Antibody variants against a SnoaL-like domain-containing protein

The target is a SnoaL-like domain-containing protein, or one domain of it: MDPTRAAVEAHWRTSESGDSEAEHAIYSDDAILDYPQSGERFRGRTTIAAQRGGHPAERDFTVLRIVGSGNLWVSECIITYDGVPTYSVSVMEFAQEKVVHETQYFATTFGAPAWRIAIAEPMPGRRIEKA

The starting binder is an antibody Fv: VH: QLQLQESGPGLVKPSETLTLTCTVSGGSISNSKDFSVWIRQPPGKGLEWIGHILYYGLIYYNPSLKSRVTVSVDTSKNQFSLKLNSVAATDTALYYCARTDTAVPGGALAIWGQGTLVTVSS VL: QSALTQPASVSGSPGQSITISCTGTSSYLGPKRSVSWYQQHPGKAPELMIYKVSNRPSGVSDRFSGSKSGNTASLTISGLQAEDEADYYCSSFRARSGSVFGGGTKLTVL

Predicted complex (target, then binder):
């Protein structure tokens, strides 16, 4: 297994278990985490860990896919917050075997709009719910 | 107040398929952040989670049952259902439907049906 | 085999306090994990007594309290009454694996 892939897998596993030190070991000291949807930037491993540890909700992770090679890796996850699902995409850029820049997107669920629901089929394990 | 009522056969033959329906009254299951859940309890034994349907249709199953179980929802009838294939005597149990409530977060099962006994016998 | 361990039975006299324990791994009972407690009288559906470790739903007596320390959750019933005689289940929630229940504890009021 690619060591970088193993590190990404361990990151998500330890994030779910709540082991903050192990979760954040993947980052360089000066890593940057960006949330483009809110315009927030968190500079440094200590700041990244602090803002994640402050989250009030209980989190569960389902890792859908990890794709990457070299220094660029993308993870697709479902993160449930007190059981409410949010979709997440995490883009990790590595240098010297540590994440130096992560960009993370979060998407709340939404219902299928009426104008297209008749031509859609449900994804495996899902059902379509109208808006 | 939201209320749940299970319905379905009380007796199912081995190797056949068990189908149960939970009818929800006093509120809608559509566009709710609440989960729809199936639980069973073999006679004299503890509670076992079967599967659940999360907000906007995300579904998870008990791994021990995953190959045989399907849960589904019909929002037009305000119902959700359980289908369990290839039943055996060990599937004899009291079957409950349940739902969460956003007022009591954390996955807690705030609302339960009365339960329906299903016996698997020749 | 249940991932949450409860004693099979506990007993107490009217007016006393009793505690039912629930022990598991950190993946079920670790920091920030929710714990629920359910009461089940014979022939009845379970009823939610405690959610998110220590909170009571509307209508549940303040004689029922919950706590968690380490990987052990506890339900305490003070001022024990005859109607408290029932089975009690702890539960932890995970989105992917659902409600994991303890094996249940039969409470007898002597």
């Amino acid at each position: 297994m690619d060591p970088t892939r193993a590190a990404v897998e361990a990151h998500w596993r330890t994030s779910e278990s709540g082991d903050s030190e192990a979760e954040h070991a993947i980052y360089s000291d000066d890593a940057i985490l960006d949330y483009p949807q809110s315009g927030e930037r968190f500079r440094g491993r200590t700041t990244i860990a602090a803002q994640r540890g402050g989250h009030p909700a209980e989190r569960d992770f389902t890792v859908l896919r990890i794709v990457g090679s070299g220094n660029l890796w993308v993870s697709e996850c479902i993160i449930t917050y007190d059981g409410v699902p949010t979709y997440s995409v995490s883009v990790m850029e590595f240098a010297q075997e540590k994440v130096v820049h992560e960009t993370q997107y979060f998407a709340t669920t939404f219902g299928a709009p009426a104008w297209r629901i008749a031509i859609a089929e449900p994804m495996p394990g899902r059902r379509i719910e109208k808006a | 107040q939201l209320q749940l009522q299970e319905s379905g056969p009380g007796l199912v033959k081995p190797s056949e398929t068990l189908t149960l329906t939970c009818t929800v009254s006093g509120g809608s299951i559509s566009n709710s952040k609440d989960f729809s859940v199936w639980i069973r309890q073999p006679p004299g034994k503890g509670l076992e989670w079967i599967g659940h349907i999360l907000y906007y249709g995300l579904i998870y199953y008990n791994p021990s049952l995953k190959s045989r179980v399907t849960v589904s929802v019909d929002t037009s009838k305000n119902q959700f259902s359980l289908k369990l294939n290839s039943v055996a005597a060990t599937d004899t149990a009291l079957y409950y439907c349940a739902r969460t409530d956003t007022a009591v977060p954390g996955g807690a099962l705030a609302i339960w049906g009365q339960g329906t006994l299903v016996t698997v016998s020749s | 085999q249940s991932a949450l361990t409860q004693p099979a039975s506990v007993s107490g006299s009217p007016g006393q306090s009793i505690t039912i324990s629930c022990t598991g791994t950190s993946s079920y009972l670790g920091p920030k994990r929710s714990v629920s407690w359910y009461q089940q009288h014979p022939g009845k559906a379970p009823e939610l007594m405690i959610y998110k470790v220590s909170n009571r739903p509307s209508g549940v007596s303040d004689r029922f309290s919950g706590s968690k320390s380490g990987n052990t959750a506890s339900l305490t019933i003070s001022g024990l009454q005859a109607e408290d005689e029932a089975d009690y289940y702890c539960s932890s929630f995970r989105a992917r694996s659902g409600s994991v229940f303890g094996g249940g504890t039969k409470l007898t009021v002597l």

Numbering is sequential along each chain rather than by an antibody scheme. Binder residues carry the label VH or VL, and unlabelled residues belong to the target. At the site, the VL loops face an acidic patch made of E16 in a helix, D60 in a strand, and E58 and D82 in loops. The VH loops face the nonpolar strand residues I78, V84 and P85, along with loops around T109 and R126.

All structures and binding effects here are computed estimates that experiments would have to confirm. Each trial makes one or more replacements in the best design so far, called the parent, and is compared with it.

Trial 1 makes VL R94Y in CDR-L3, where the arginine forms salt bridges with E16 and D60. The variant is inferior by the score, and the parent stays. The tyrosine cannot be placed reliably, but a neutral ring is probably a poor substitute for a positive charge between carboxylates.

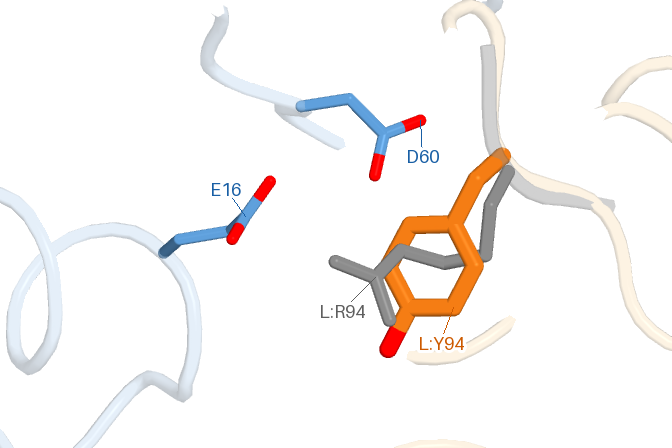
VL R94Y is overlaid on the parent's pose near E16 and D60, with the old side chain gray, the new one orange and target residues blue. In every panel, a dashed line is a polar contact in that particular model; only those that persist from model to model count as bonds in the text.

Trial 2 combines VH L54Y with VL S34P/R96S. The leucine grazes T80 and G83, the serine hydrogen-bonds to E58 through backbone and side chain, and the arginine rests against T62. The result is a large predicted gain, and this becomes the parent. VH Y54 hydrogen-bonds to the G83 backbone and lies against P85. VL P34 has no stable contact, VL S96 only brushes E16, and VL R94 loses its bridge to D60. The tyrosine, offering both a ring and a hydroxyl, is a plausible contributor, though it is not tested alone.

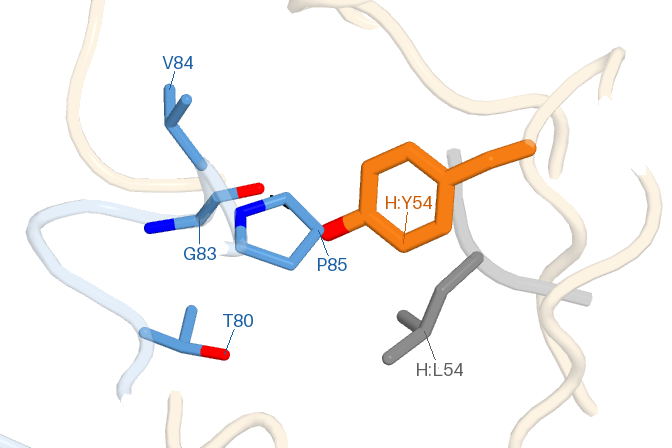
VH L54Y is shown with T80, G83, V84 and P85.

Trial 3 makes VH S32G/K33E/Y60F and VL N55E. In VH, the serine grazes T109, the lysine lies against V84 and the tyrosine hydrogen-bonds to T62; the VL asparagine has no lasting contact. A large predicted loss follows. VH E33 still meets V84, but VH F60 only brushes T62, and the other new residues make no stable contact. The missing hydroxyl may matter, as may the negative charge added against an acidic site.

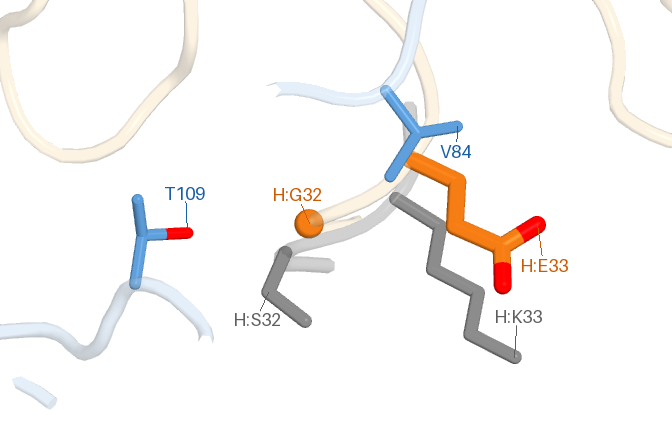
VH S32G/K33E is shown with V84 and T109.

Trial 4 tests VH K33L/Y55H with VL K32Y. The old VH residues touch V84 and G111 respectively, while the VL lysine lies along E58 and hydrogen-bonds to the backbones of G53 and H55. By the score this variant is far inferior. Its binding geometry is uncertain, so the removal of positive charge is only a possible explanation.

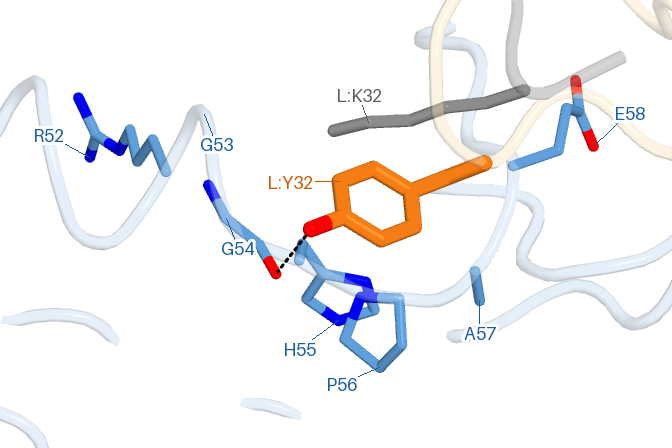
VL K32Y is shown beside the target stretch from R52 to E58.

Trial 5 makes the single replacement VH Y56R in CDR-H2. The tyrosine rests on T109 and hydrogen-bonds to it, and its backbone bonds to R126. The predicted loss is large, and no dependable bound arrangement emerges. Arginine retains the same backbone groups, so the likely problem is exchanging a flat ring for a flexible, charged side chain.

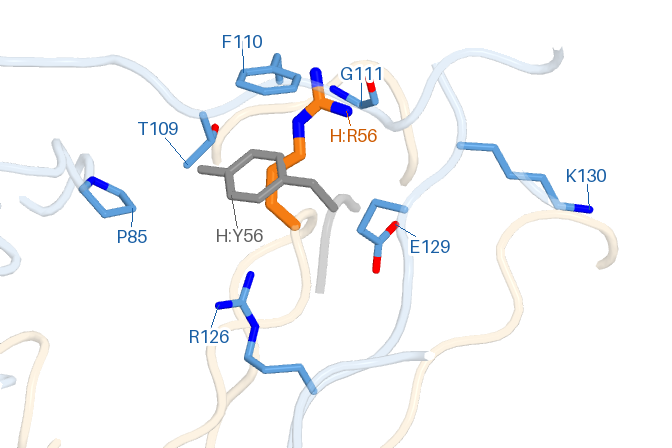
VH Y56R is shown with nearby residues including P85, T109, F110 and R126.

Trial 6 joins VH F35G/L58F/Y60P to VL R94K. The phenylalanine grazes G83, the leucine sits against I78 and P85, the tyrosine bonds to T62, and the arginine pairs with E16. The combination is far inferior by the score and cannot be positioned with confidence. Glycine and proline may unsettle the backbone supporting the VH loops, although the individual effects cannot be separated.

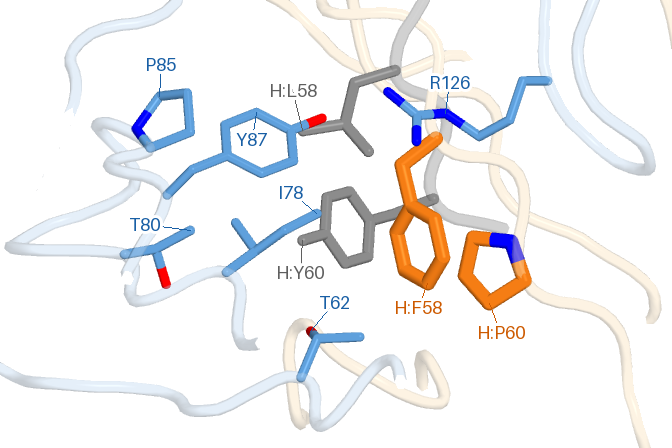
VH L58F/Y60P is shown with T62, I78, T80, P85, Y87 and R126.

Trial 7 makes VH Y60L and VL R33H/R94Y. In the parent, VH Y60 bonds to T62, VL R33 lies against E58 and pairs with D60, and VL R94 pairs with E16. This brings a large predicted loss. The new contacts are unresolved, but removing these arginines and the hydroxyl plausibly leaves the target's polar groups without partners.

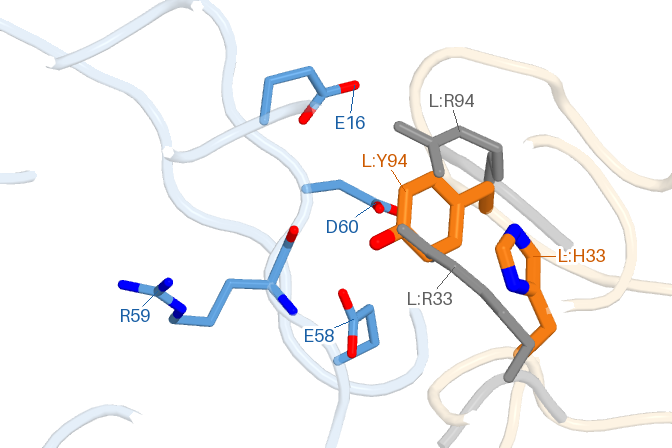
VL R33H/R94Y is overlaid on the parent's pose near E16, E58, R59 and D60.

Trial 8 combines VH Y56H/G57Y with VL R94V. The tyrosine contacts T109 and R126, the glycine bonds backbone to backbone with R127, and the arginine pairs with E16. The variant is far inferior by the score, with no trustworthy placement. Valine cannot form a salt bridge, and a bulky ring in place of glycine may distort the CDR-H2 turn.

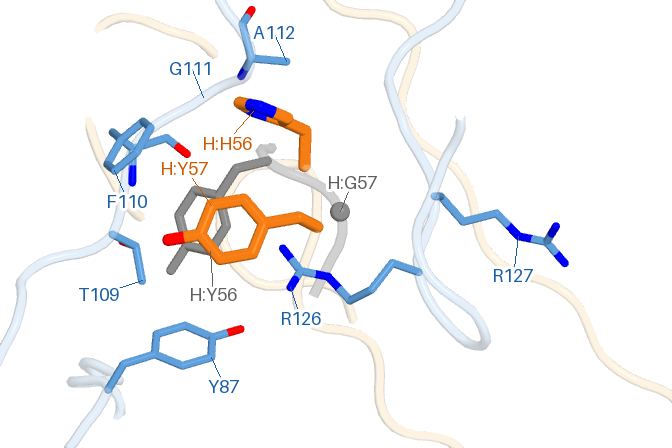
VH Y56H/G57Y is overlaid on the parent's pose near Y87, T109 to A112, R126 and R127.

Trial 9 makes VL S96R, restoring the starting residue where serine only brushes E16. It gives a predicted gain and becomes the parent. The arginine forms a salt bridge with E16, hydrogen-bonds to the F61 backbone and rests on T62, while VL R94 regains its bridge to D60. Reach and positive charge probably explain the benefit, which suggests that trial 2 gained despite removing this arginine.

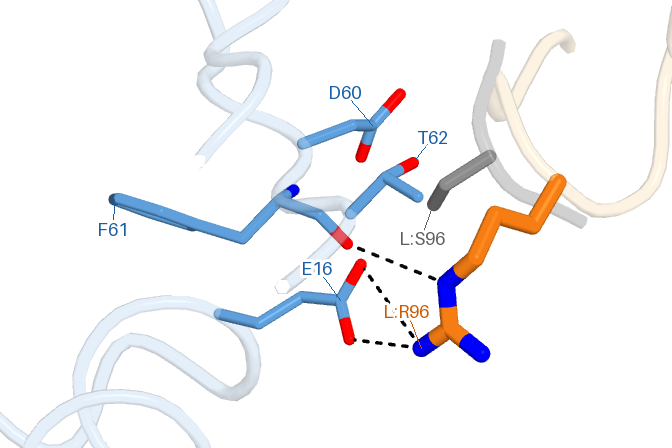
VL S96R is shown with E16, D60, F61 and T62.

Trial 10 tests VH G107A with VL K32R/P34S/S99N. The glycine grazes D82, the lysine contacts G53, H55 and E58, the proline now leans on E58, and the serine has no stable contact. Superior by the score, this variant becomes the parent. VL S34 recovers its hydrogen bonds to E58, VL R32 bonds to the H55 backbone, VH A107 brushes D82 and G83, and VL N99 has no lasting partner. The restored serine may help by satisfying the E58 carboxylate, but the gain belongs to the set.

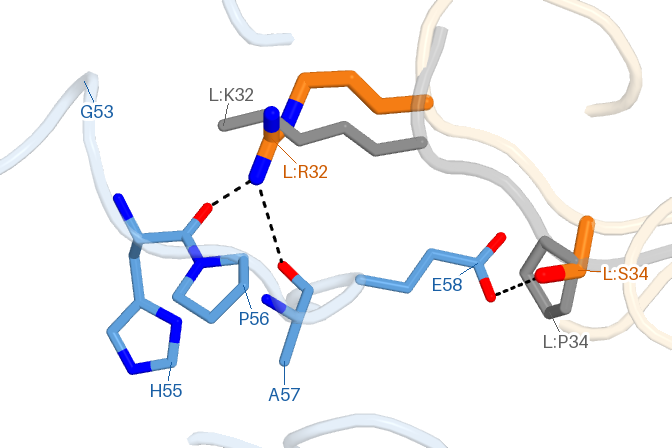
VL K32R/P34S is shown with G53 and H55 to E58.

Trial 11 makes VH G57E and VL R32Y/R33Y/A95R. The glycine's backbone bonds to R126, and VL R32 bonds to H55. VL R33 bridges to E58 and D60 and bonds to the R59 backbone, while the alanine fits against D60 and T80, bonding to D60 through its backbone. The predicted loss is large, and the new geometry is uncertain. Lost salt bridges and crowding at the alanine's position are both reasonable suspects.

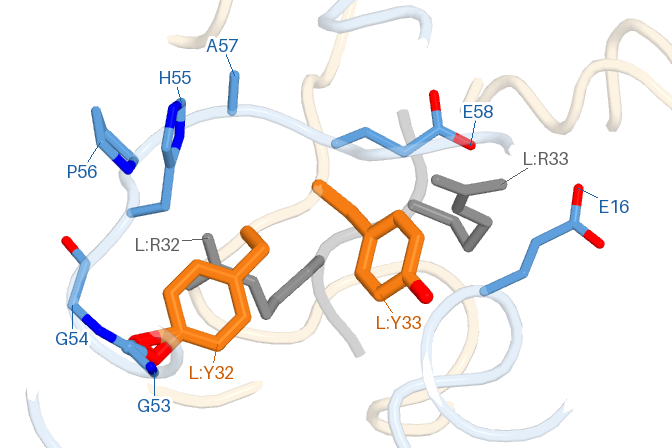
VL R32Y/R33Y is shown with E16 and the stretch from G53 to E58.

Trial 12 makes VH G106H in CDR-H3, where the glycine lightly touches D82. The variant is about level by the score, so the parent stays. Histidine hydrogen-bonds to E58 and rests against D82, yet these added contacts bring no clear benefit. The cost of stripping water from the acids may offset them.

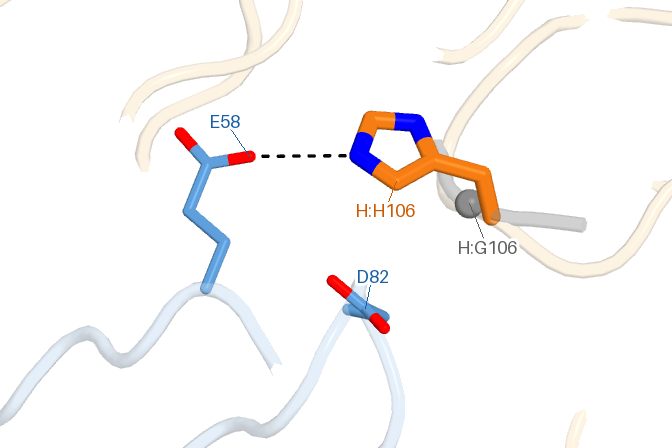
VH G106H is shown with E58 and D82.

Trial 13 combines VH Y55R/G106R with VL R96Y. The tyrosine lies on G111, the glycine grazes D82, and the arginine engages E16 and the F61 backbone. The outcome is a predicted loss. VH R106 bridges to E58 and D82 and bonds to the P56 backbone, but VL K52 loses its own bridge to D82. VL Y96 meets E16 with a neutral hydrogen bond, and VH R55 only skims E129 to A131. The new salt bridges seem not to repay the contacts given up.

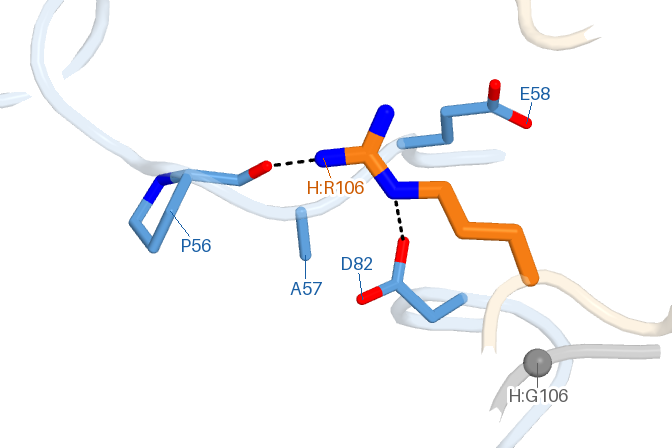
VH G106R is shown with P56, A57, E58 and D82.

Trial 14 makes VH L58F alone, where leucine nestles against I78 and P85. By the score it is far inferior. Phenylalanine keeps those neighbours and also reaches Y87 and R126, but the hydrogen bond from VH Y60 to T62 disappears, as do the contacts of VH Y55 with G111 and VH S72 with R127. The larger ring probably shifts how CDR-H2 sits, so a residue can touch more while the loop fits less well.

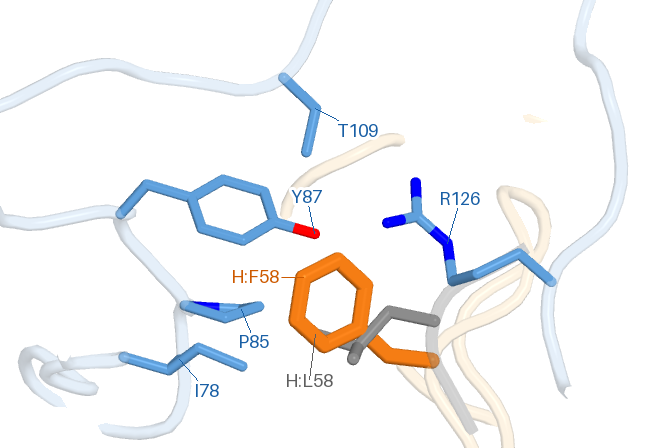
VH L58F is shown with I78, P85, Y87, T109 and R126.

Trial 15 tests VH F35N/Y56I with VL R32K. The phenylalanine grazes G83, the tyrosine contacts T109 and R126, and the arginine bonds to the H55 backbone. A large predicted loss results. VH N35 has no stable contact, VH I56 touches Y87 and T109 without the bond to R126, VL K32 bonds to the G53 backbone, and VL A95 loses T80. As in trial 5, removing the VH Y56 ring may contribute.

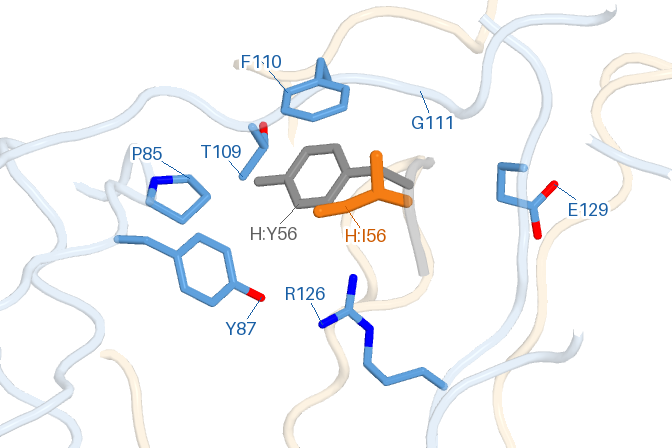
VH Y56I is shown with nearby residues including P85, Y87, T109 and R126.

Trial 16 makes VH G57Q and VL R33Y/K52N. The glycine's backbone bonds to R126, the arginine engages E58, R59 and D60, and the lysine pairs with D82. The variant is far inferior by the score, and its contacts cannot be assigned reliably. A likely cause is the loss of positive partners for the acidic patch, perhaps with strain where the glycine was.

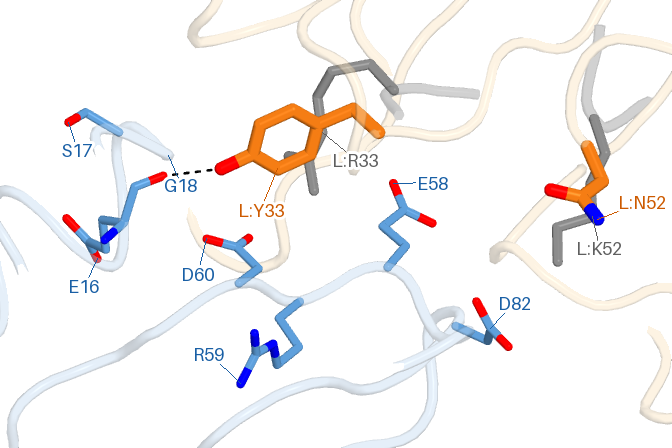
VL R33Y/K52N is shown with nearby residues including E16, E58, D60 and D82.

The best design is the variant from trial 10, far superior to the start by the score and with a confidently modelled interface. Its net replacements are VH L54Y/G107A and VL K32R/S99N: VH: QLQLQESGPGLVKPSETLTLTCTVSGGSISNSKDFSVWIRQPPGKGLEWIGHIYYYGLIYYNPSLKSRVTVSVDTSKNQFSLKLNSVAATDTALYYCARTDTAVPGAALAIWGQGTLVTVSS VL: QSALTQPASVSGSPGQSITISCTGTSSYLGPRRSVSWYQQHPGKAPELMIYKVSNRPSGVSDRFSGSKSGNTASLTISGLQAEDEADYYCSSFRARSGNVFGGGTKLTVL

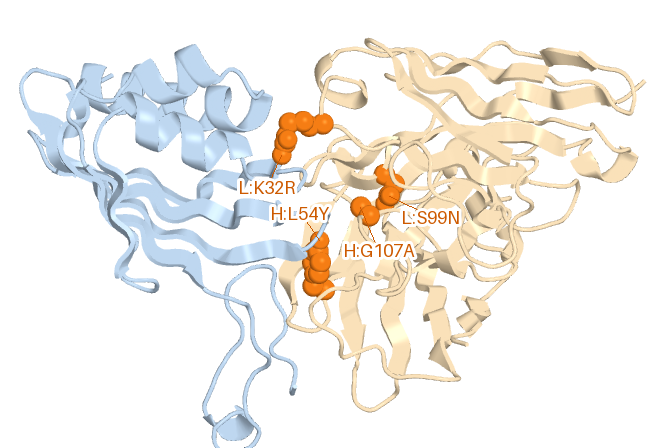
The whole final complex is shown with the target pale blue, the binder pale orange and the side chains that differ from the start as orange spheres.

On the acidic side of this target, the predictions favor well-placed positive charges: VL R33 at E58 and D60, VL R94 at E16 and D60, VL R96 at E16, and VL K52 at D82. Single replacements support VL R94 and VL R96, while evidence for the others comes from combinations. Around them, the best design has hydrogen-bond donors at VL R32 and VL S34 and a small side chain at VL A95.

On the other side, the predictions favor a closely fitted CDR-H2, with VH Y54 at G83 and P85, VH Y56 on T109, VH L58 against I78 and P85, and VH Y60 bonding to T62. They argue against arginine in place of VH Y56 and phenylalanine in place of VH L58. Less directly, they disfavor enlarging VH G57, adding acidic residues, or exchanging the VL charges for aromatic rings. Extra contacts alone, such as those gained by replacing VH G106, give no assurance of a predicted gain.